User: A lone tryptophan sits among the helices at this site on coatomer subunit epsilon from Rhabditida, the target for a 66-residue minibinder.

Target: MAKSGDIDMLFEVRNNFLLGAYQNSINEAQNVRLKSDEERLARDVYMYRAYIAQNKPSIALSEINASSAPPALVAVRRFAEYMANPANRSKIVEEVEAEFNGDIPNDDTVFLMSAIIYMREQNIDNALRLLHQSDSLECRAATVQCLLKLDRVDLAAKEVKKMQEIDEDSTVTQLALAWLNTALVSLC

Starting binder: NEEAKKALKNLIKILREFKVDIKNPDAILNFFSYRPYLPLMSEKQIKKVIKALYKEMGLEYKEEEE

Predicted structure:
């Protein structure tokens, strides 16, 4: 076991993305040296999500080949399609529903990106059903947002506590804690 | 309300941990406006939170014209 070699090579890519510093996240993604396909896939997921957040979904549409890309990138590309043209959103929602009712890939990014589409469509119930299938901290953070949208601050607080038990110091956990406390202030 | 005061103190701590420029209300607005998944609060609701934060910190909050 190479414990001393377990460096989180994606920390800057992920952290900048989560804080909304999308150009910094993209720059870090382009400069980082990664040894595994798993790490390279995670980097690409953050990079294309950052481009979409910058209102540049066309980059994901042109660079991700839907017929050959891993399921995580196919899901990111679908979100890019959803964002690129509002006229196509009902078609994209039908694709998500068909996949959800059939053979949805068992992938944290697929669950997250599909849930985000449901969240933007105000279908919080289906978003929660997808998010429940993943234990990832990002899916838990999205669950917190869903619960706060439903005015279930009590349930959101329990979810944030679970995130703190998993990784109290993570950026995702601290963001979820901030969202919870913002909601608590707003109840005044 | 003691719950609200505790939440405000928690938010101040979080803002400092993330090194958000608390003297710039727009920096705080941007920090709380970012929701990678779902926008939870309107800009007006967030501005109310910022006003409460400044009151808790003893800072003067200048409201913008609307």
């Amino acid at each position: 076991m190479a414990k001393s070699g377990d460096i989180d090579m994606l920390f800057e890519v992920r952290n900048n993305f989560l804080l909304g510093a999308y150009q910094n996240s993209i720059n870090e993604a382009q400069n980082v040296r990664l040894k595994s396909d798993e790490e390279r896939l995670a980097r690409d997921v953050y990079m294309y999500r950052a481009y979409i957040a910058q209102n540049k979904p066309s980059i994901a549409l042109s660079e991700i080949n839907a017929s050959s890309a891993p399921p995580a990138l196919v899901a990111v590309r679908r979100f890019a399609e959803y964002m690129a043209n509002p006229a196509n959103r009902s078609k994209i929602v039908e694709e998500v529903e068909a996949e959800f009712n059939g053979d949805i890939p068992n992938d944290d990014t697929v669950f997250l990106m599909s849930a985000i589409i449901y969240m933007r469509e105000q279908n919080i119930d289906n978003a929660l059903r997808l998010l429940h299938q993943s234990d990832s901290l990002e899916c838990r953070a999205a669950t917190v947002q869903c619960l706060l949208k439903l005015d279930r601050v009590d349930l959101a607080a329990k979810e944030v506590k679970k995130m703190q038990e998993i990784d109290e110091d993570s950026t995702v956990t601290q963001l979820a804690l901030a969202w919870l406390n913002t909601a608590l202030v707003s109840l005044c | 309300n003691e719950e609200a005061k505790k939440a405000l103190k928690n938010l101040i701590k979080i803002l400092r941990e993330f090194k958000v420029d608390i003297k710039n209300p727009d920096a705080i607005l941007n920090f709380f406006s970012y929701r990678p998944y779902l926008p939870l609060m309107s800009e007006k609701q967030i501005k109310k939170v910022i006003k409460a934060l400044y009151k808790e910190m003893g800072l003067e909050y200048k409201e913008e014209e609307e």

What can be said about changes to the binder?

Expert: Every structure and effect on binding here is a computed prediction, not a measurement. Each candidate is compared with the current lead, initially the starting binder, whose Y37 lies against that tryptophan, the target's W179.

User: Characterise the effect of Y37S.

Expert: Predicted binding is essentially unaltered. In the binder's loop, Y37 touches target L112, I116, M119, A141, A142, Q145 and W179 and hydrogen-bonds to E138. Serine keeps only I116 and a new hydrogen bond to Q145. The contacts don't explain why so much loss is tolerated. Tyrosine stays.

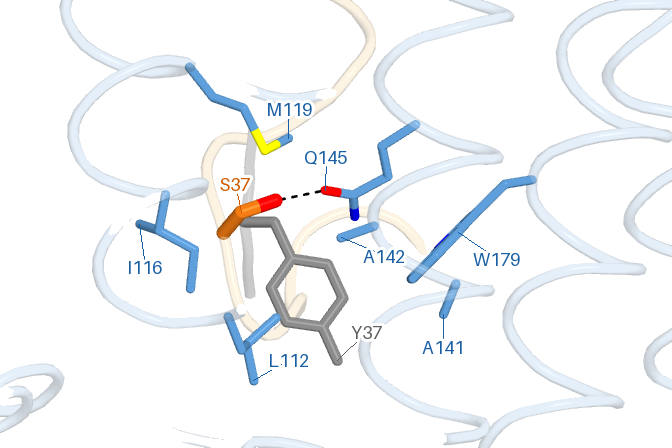
Y37S near target I116, Q145 and W179, with the old side chain gray, the new one orange and target residues blue. Each close-up shows one of several predicted models, with close polar atoms joined by dashes; the description keeps to bonds found in a majority of the models.

User: Does Y37I impair binding?

Expert: Yes, predicted binding is impaired. Isoleucine retains target M119, A141, A142 and Q145 but loses L112, I116, W179 and the E138 bond. Unlike tyrosine and serine, it offers no side-chain hydrogen bond, which may matter here.

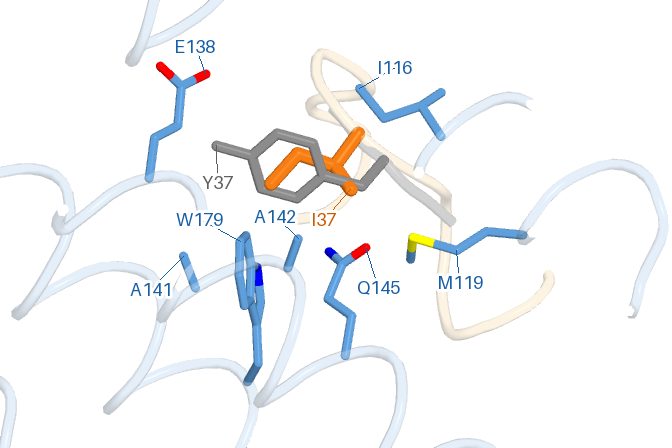
Y37I near target M119, E138 and Q145.

User: If I14V+F31Y+L40I were the only difference from the current lead, would binding remain the same?

Expert: No, it is expected to decrease. In the first helix, V14 loses target L177 and only grazes A178. In the second, Y31 adds target L19 to L175, while the loop's I40 loses Q145 and L148. Thinner packing may be responsible, but no single change can be blamed.

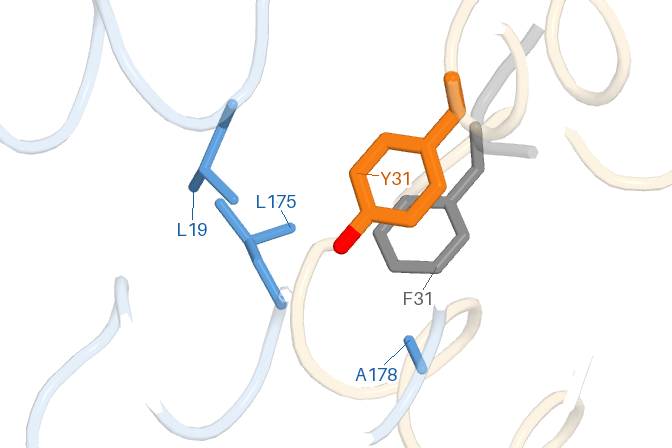
F31Y near target L19, L175 and A178.

User: How does V49I affect binding?

Expert: Predicted binding improves, making this the current lead. Both side chains meet target V185 from the binder's third helix. Isoleucine's extra carbon may fit more snugly, though no new contact accounts for the gain.

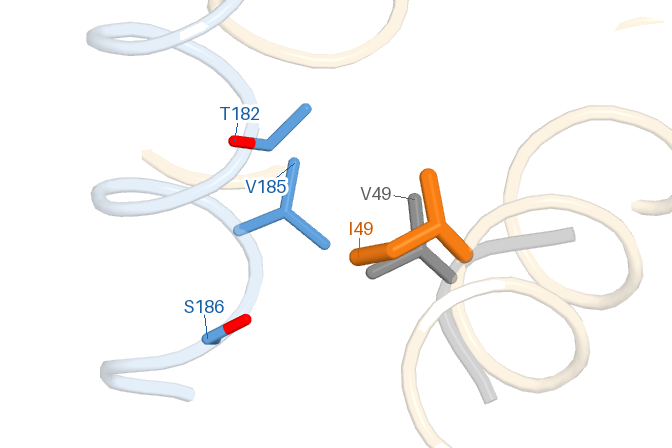
V49I near target T182, V185 and S186.

User: Does F18H weaken binding?

Expert: Yes, severely, according to the prediction. From the first helix, F18 rests against target L19, T171, Q174 and L175, whereas histidine keeps only Q174. Its polar ring probably suits this partly greasy patch poorly.

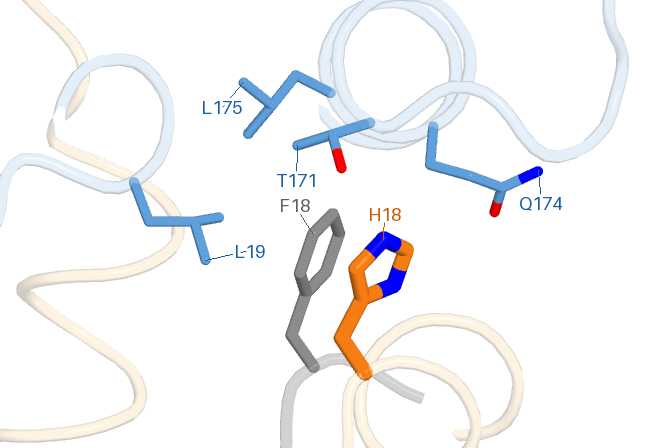
F18H near target L19, T171, Q174 and L175.

User: With N10S alone, would binding remain the same?

Expert: Yes, roughly, as modelled. Serine preserves asparagine's hydrogen bond from the first helix to target N181, and the lost packing there seems to cost little. The current lead stands.

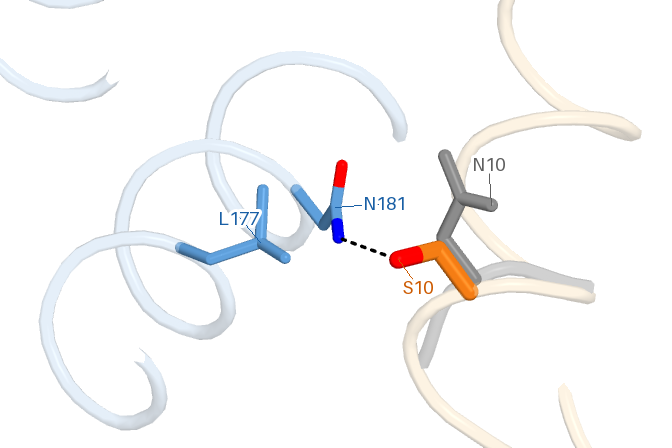
N10S near target L177 and N181.

User: Characterise the effect of N10V.

Expert: Predicted binding improves, and this becomes the current lead. Valine gives up the hydrogen bond but touches both target N181 and L177. Covering that leucine with a nonpolar group appears to be worth more than the bond.

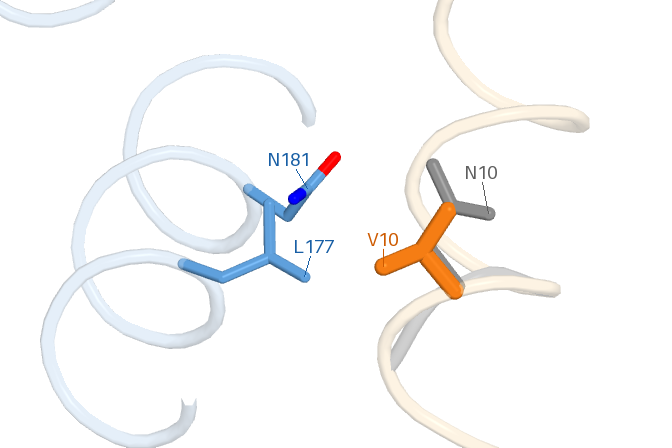
N10V near target L177 and N181.

User: Does V10A+F18V+Y34I impair binding?

Expert: Yes, predicted binding falls sharply. A10 loses target L177 and hardly reaches N181, V18 loses T171, and the loop's I34 trades G20 for L175. Binder E17 also comes near the like-charged target D169. Shrinking several side chains together plausibly loosens the fit, but their shares are unknown.

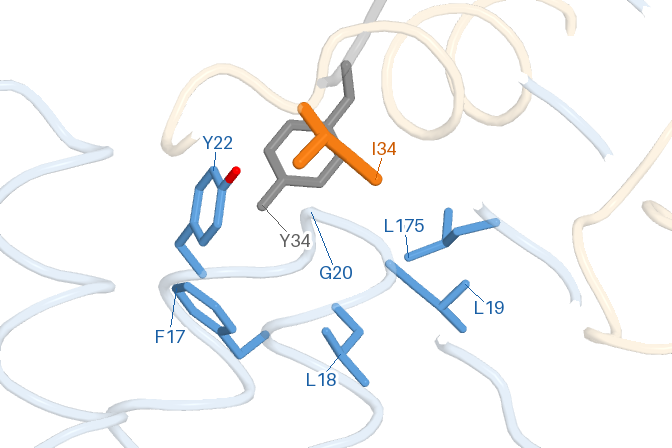
Y34I near target L19, G20 and L175.

User: If Y37R were the only difference, would binding hold steady?

Expert: No, it is predicted to decrease. Arginine forms a salt bridge with target E138 and still touches Q145, but abandons tyrosine's hydrophobic contacts and approaches the positive R49. Since serine is tolerated, repulsion is a likelier cause than lost packing alone.

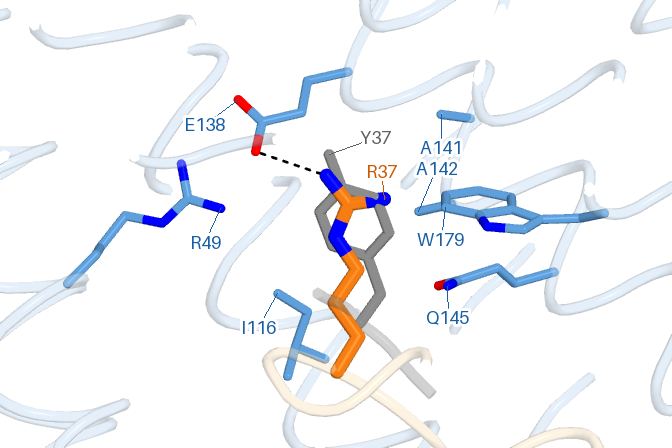
Y37R near target R49, E138 and Q145.

User: What is the effect of F18L+F32L+L38E?

Expert: Predicted binding improves, and all three changes enter the current lead. Binder L18 keeps phenylalanine's contacts with target L19, T171 and Q174. In the second helix, L32 only brushes T182, where phenylalanine rested, and W179. The loop's E38 leaves M119, Q145 and K149 for R120. An acid may suit these positive surroundings, but the credit cannot be divided.

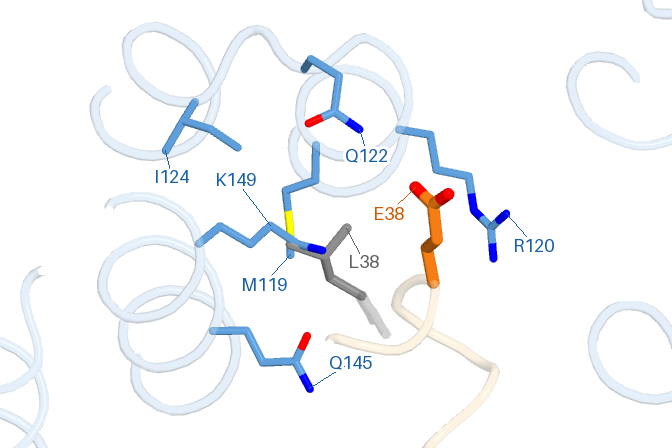
L38E near target M119, R120 and K149.

User: Does R35N harm binding?

Expert: Yes, the predicted loss is large. Asparagine hydrogen-bonds to target Q145, replacing the bond from R35's backbone to R120. Binder P36 also leaves target Y22, and E38 moves from R120 to K149. This suggests arginine helps hold the loop in position.

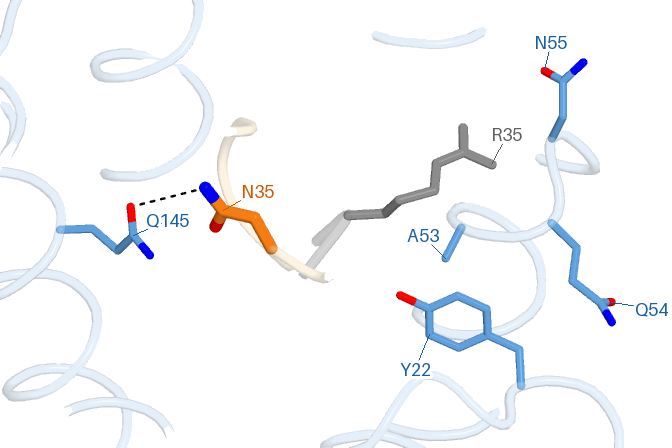
R35N near target Y22 and Q145.

User: With only L40Y, would binding remain the same?

Expert: Yes, predicted binding is about the same, so leucine stays. Leucine touches target Q145 and L148. Tyrosine keeps L148, adds K149, W179 and A183, and hydrogen-bonds to the backbone of the last two. Why this brings no gain is unclear.

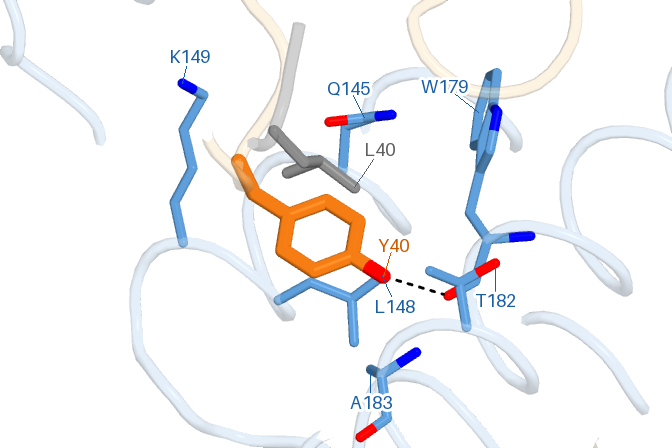
L40Y near target L148, W179 and A183.

User: Characterise the effect of L11I+E17K+I49V.

Expert: Predicted binding is about unaltered, and the current lead stands. In the first helix, I11 keeps target N181 and trades A178 for T182, while K17 gains a salt bridge to D169. V49 touches T182 and V185 more fully than isoleucine does in the current lead. Gains and losses may cancel.

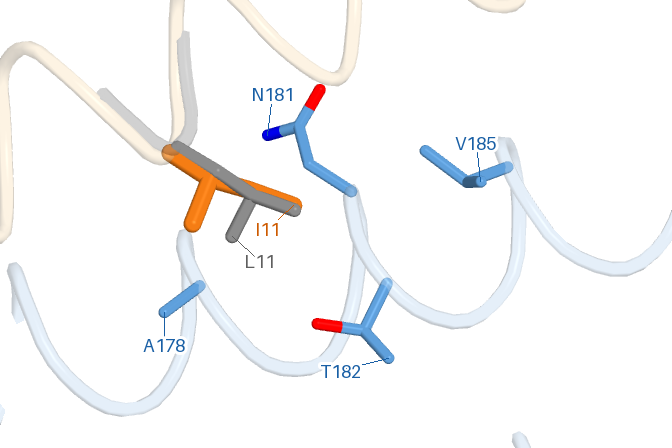
L11I near target A178, N181 and T182.

User: Does M41Y impair binding?

Expert: No, predicted binding is left intact. Like methionine, this loop tyrosine lies against target T182, and it adds hydrogen bonds to the backbone of W179 and A183. There seems to be room for a ring but no advantage, so methionine stays.

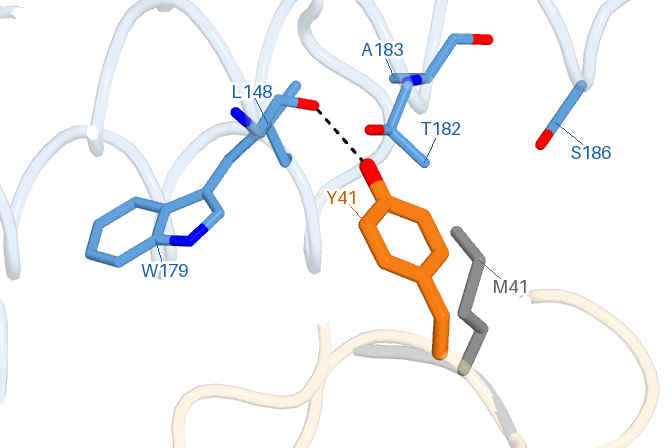
M41Y near target W179, T182 and A183.

User: If L11Y were the only difference, would binding remain the same?

Expert: No, it is expected to drop steeply. Tyrosine keeps target A178 but trades N181 for T182. Isoleucine also reaches T182 in a tolerated candidate, so the ring's bulk against the target helix is the likelier problem.

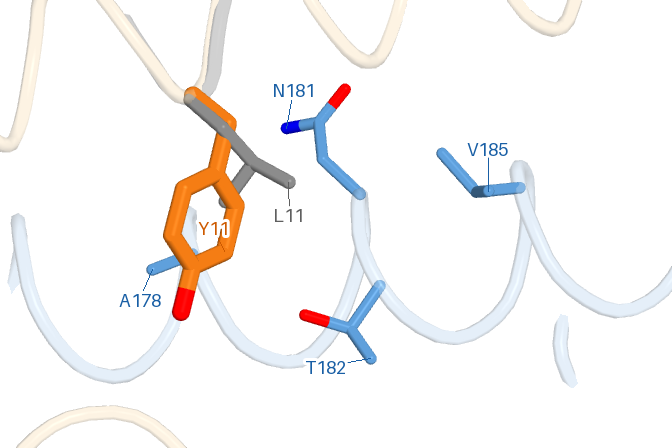
L11Y near target A178, N181 and T182.

User: How does L11V+L32G+R35M affect binding?

Expert: Predicted binding suffers greatly. V11 loses target A178, G32 has no lasting contact, and M35 leaves R120 for E138, A142 and Q145. Binder Y37 shifts toward target A53 and F79. The loop appears displaced, though no one change is isolated as the cause.

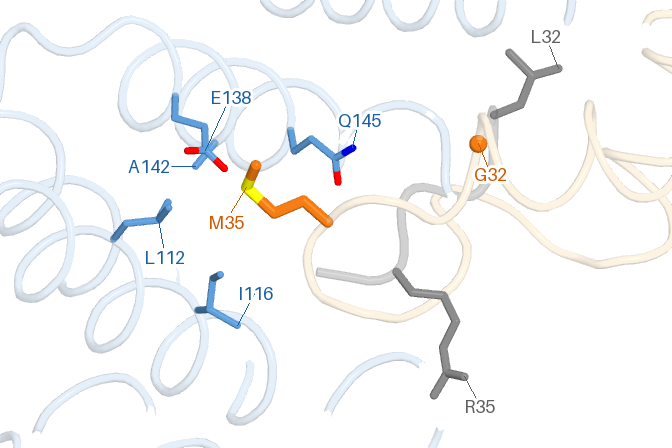
R35M and L32G near target E138, A142 and Q145, with the old binder laid onto the new pose.

User: Does I14W impair binding?

Expert: Yes, predicted binding is far worse. Isoleucine nestles against target Q174, L177 and A178, and with tryptophan the binder cannot be placed reliably. The ring is probably too large, but there are no dependable contacts to confirm that.

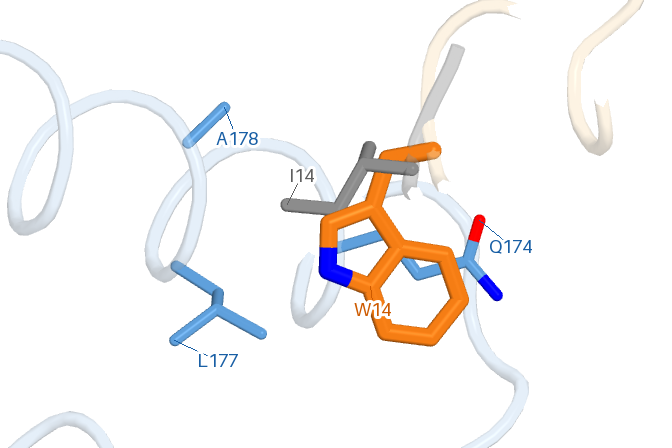
I14W near target Q174, L177 and A178.

User: Which design comes out best, and what does this target want?

Expert: The best carries N10V+F18L+F32L+L38E+V49I. Its predicted binding is far better than the start's, and its interface is modelled with confidence.

Final binder: NEEAKKALKVLIKILRELKVDIKNPDAILNFLSYRPYEPLMSEKQIKKIIKALYKEMGLEYKEEEE

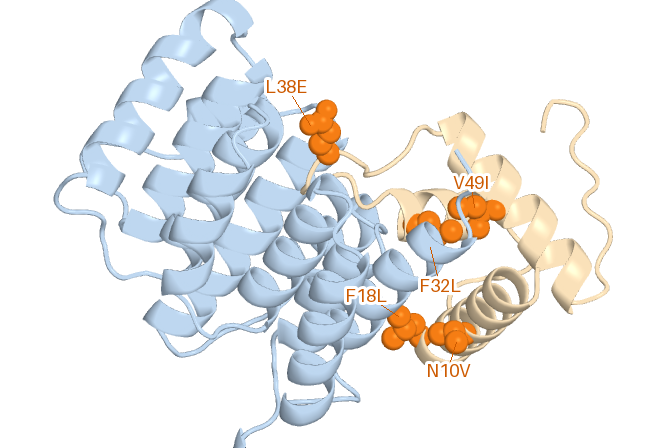
The final complex, with the target pale blue, the binder pale orange and side chains that differ from the start as orange spheres.

The predictions favor moderately sized nonpolar side chains along the binder's first helix: valine at 10, leucine at 11 and isoleucine at 14, covering target L177, A178 and N181. Binder position 18 suits leucine or phenylalanine against target L19, T171 and Q174. Isoleucine is favored at 49, although its contact is faint in the final design.

In the loop, the predictions favor arginine at 35 and accommodate glutamate at 38, both by target R120. Tyrosine at 37 spans the pocket between I116 and W179, though serine does about as well. Tyrosine at 40 or 41 adds contacts without predicted benefit.

Avoid large rings at binder positions 11 and 14, histidine at 18, asparagine at 35, isoleucine or arginine at 37, and shrinking several of the main contact residues at once.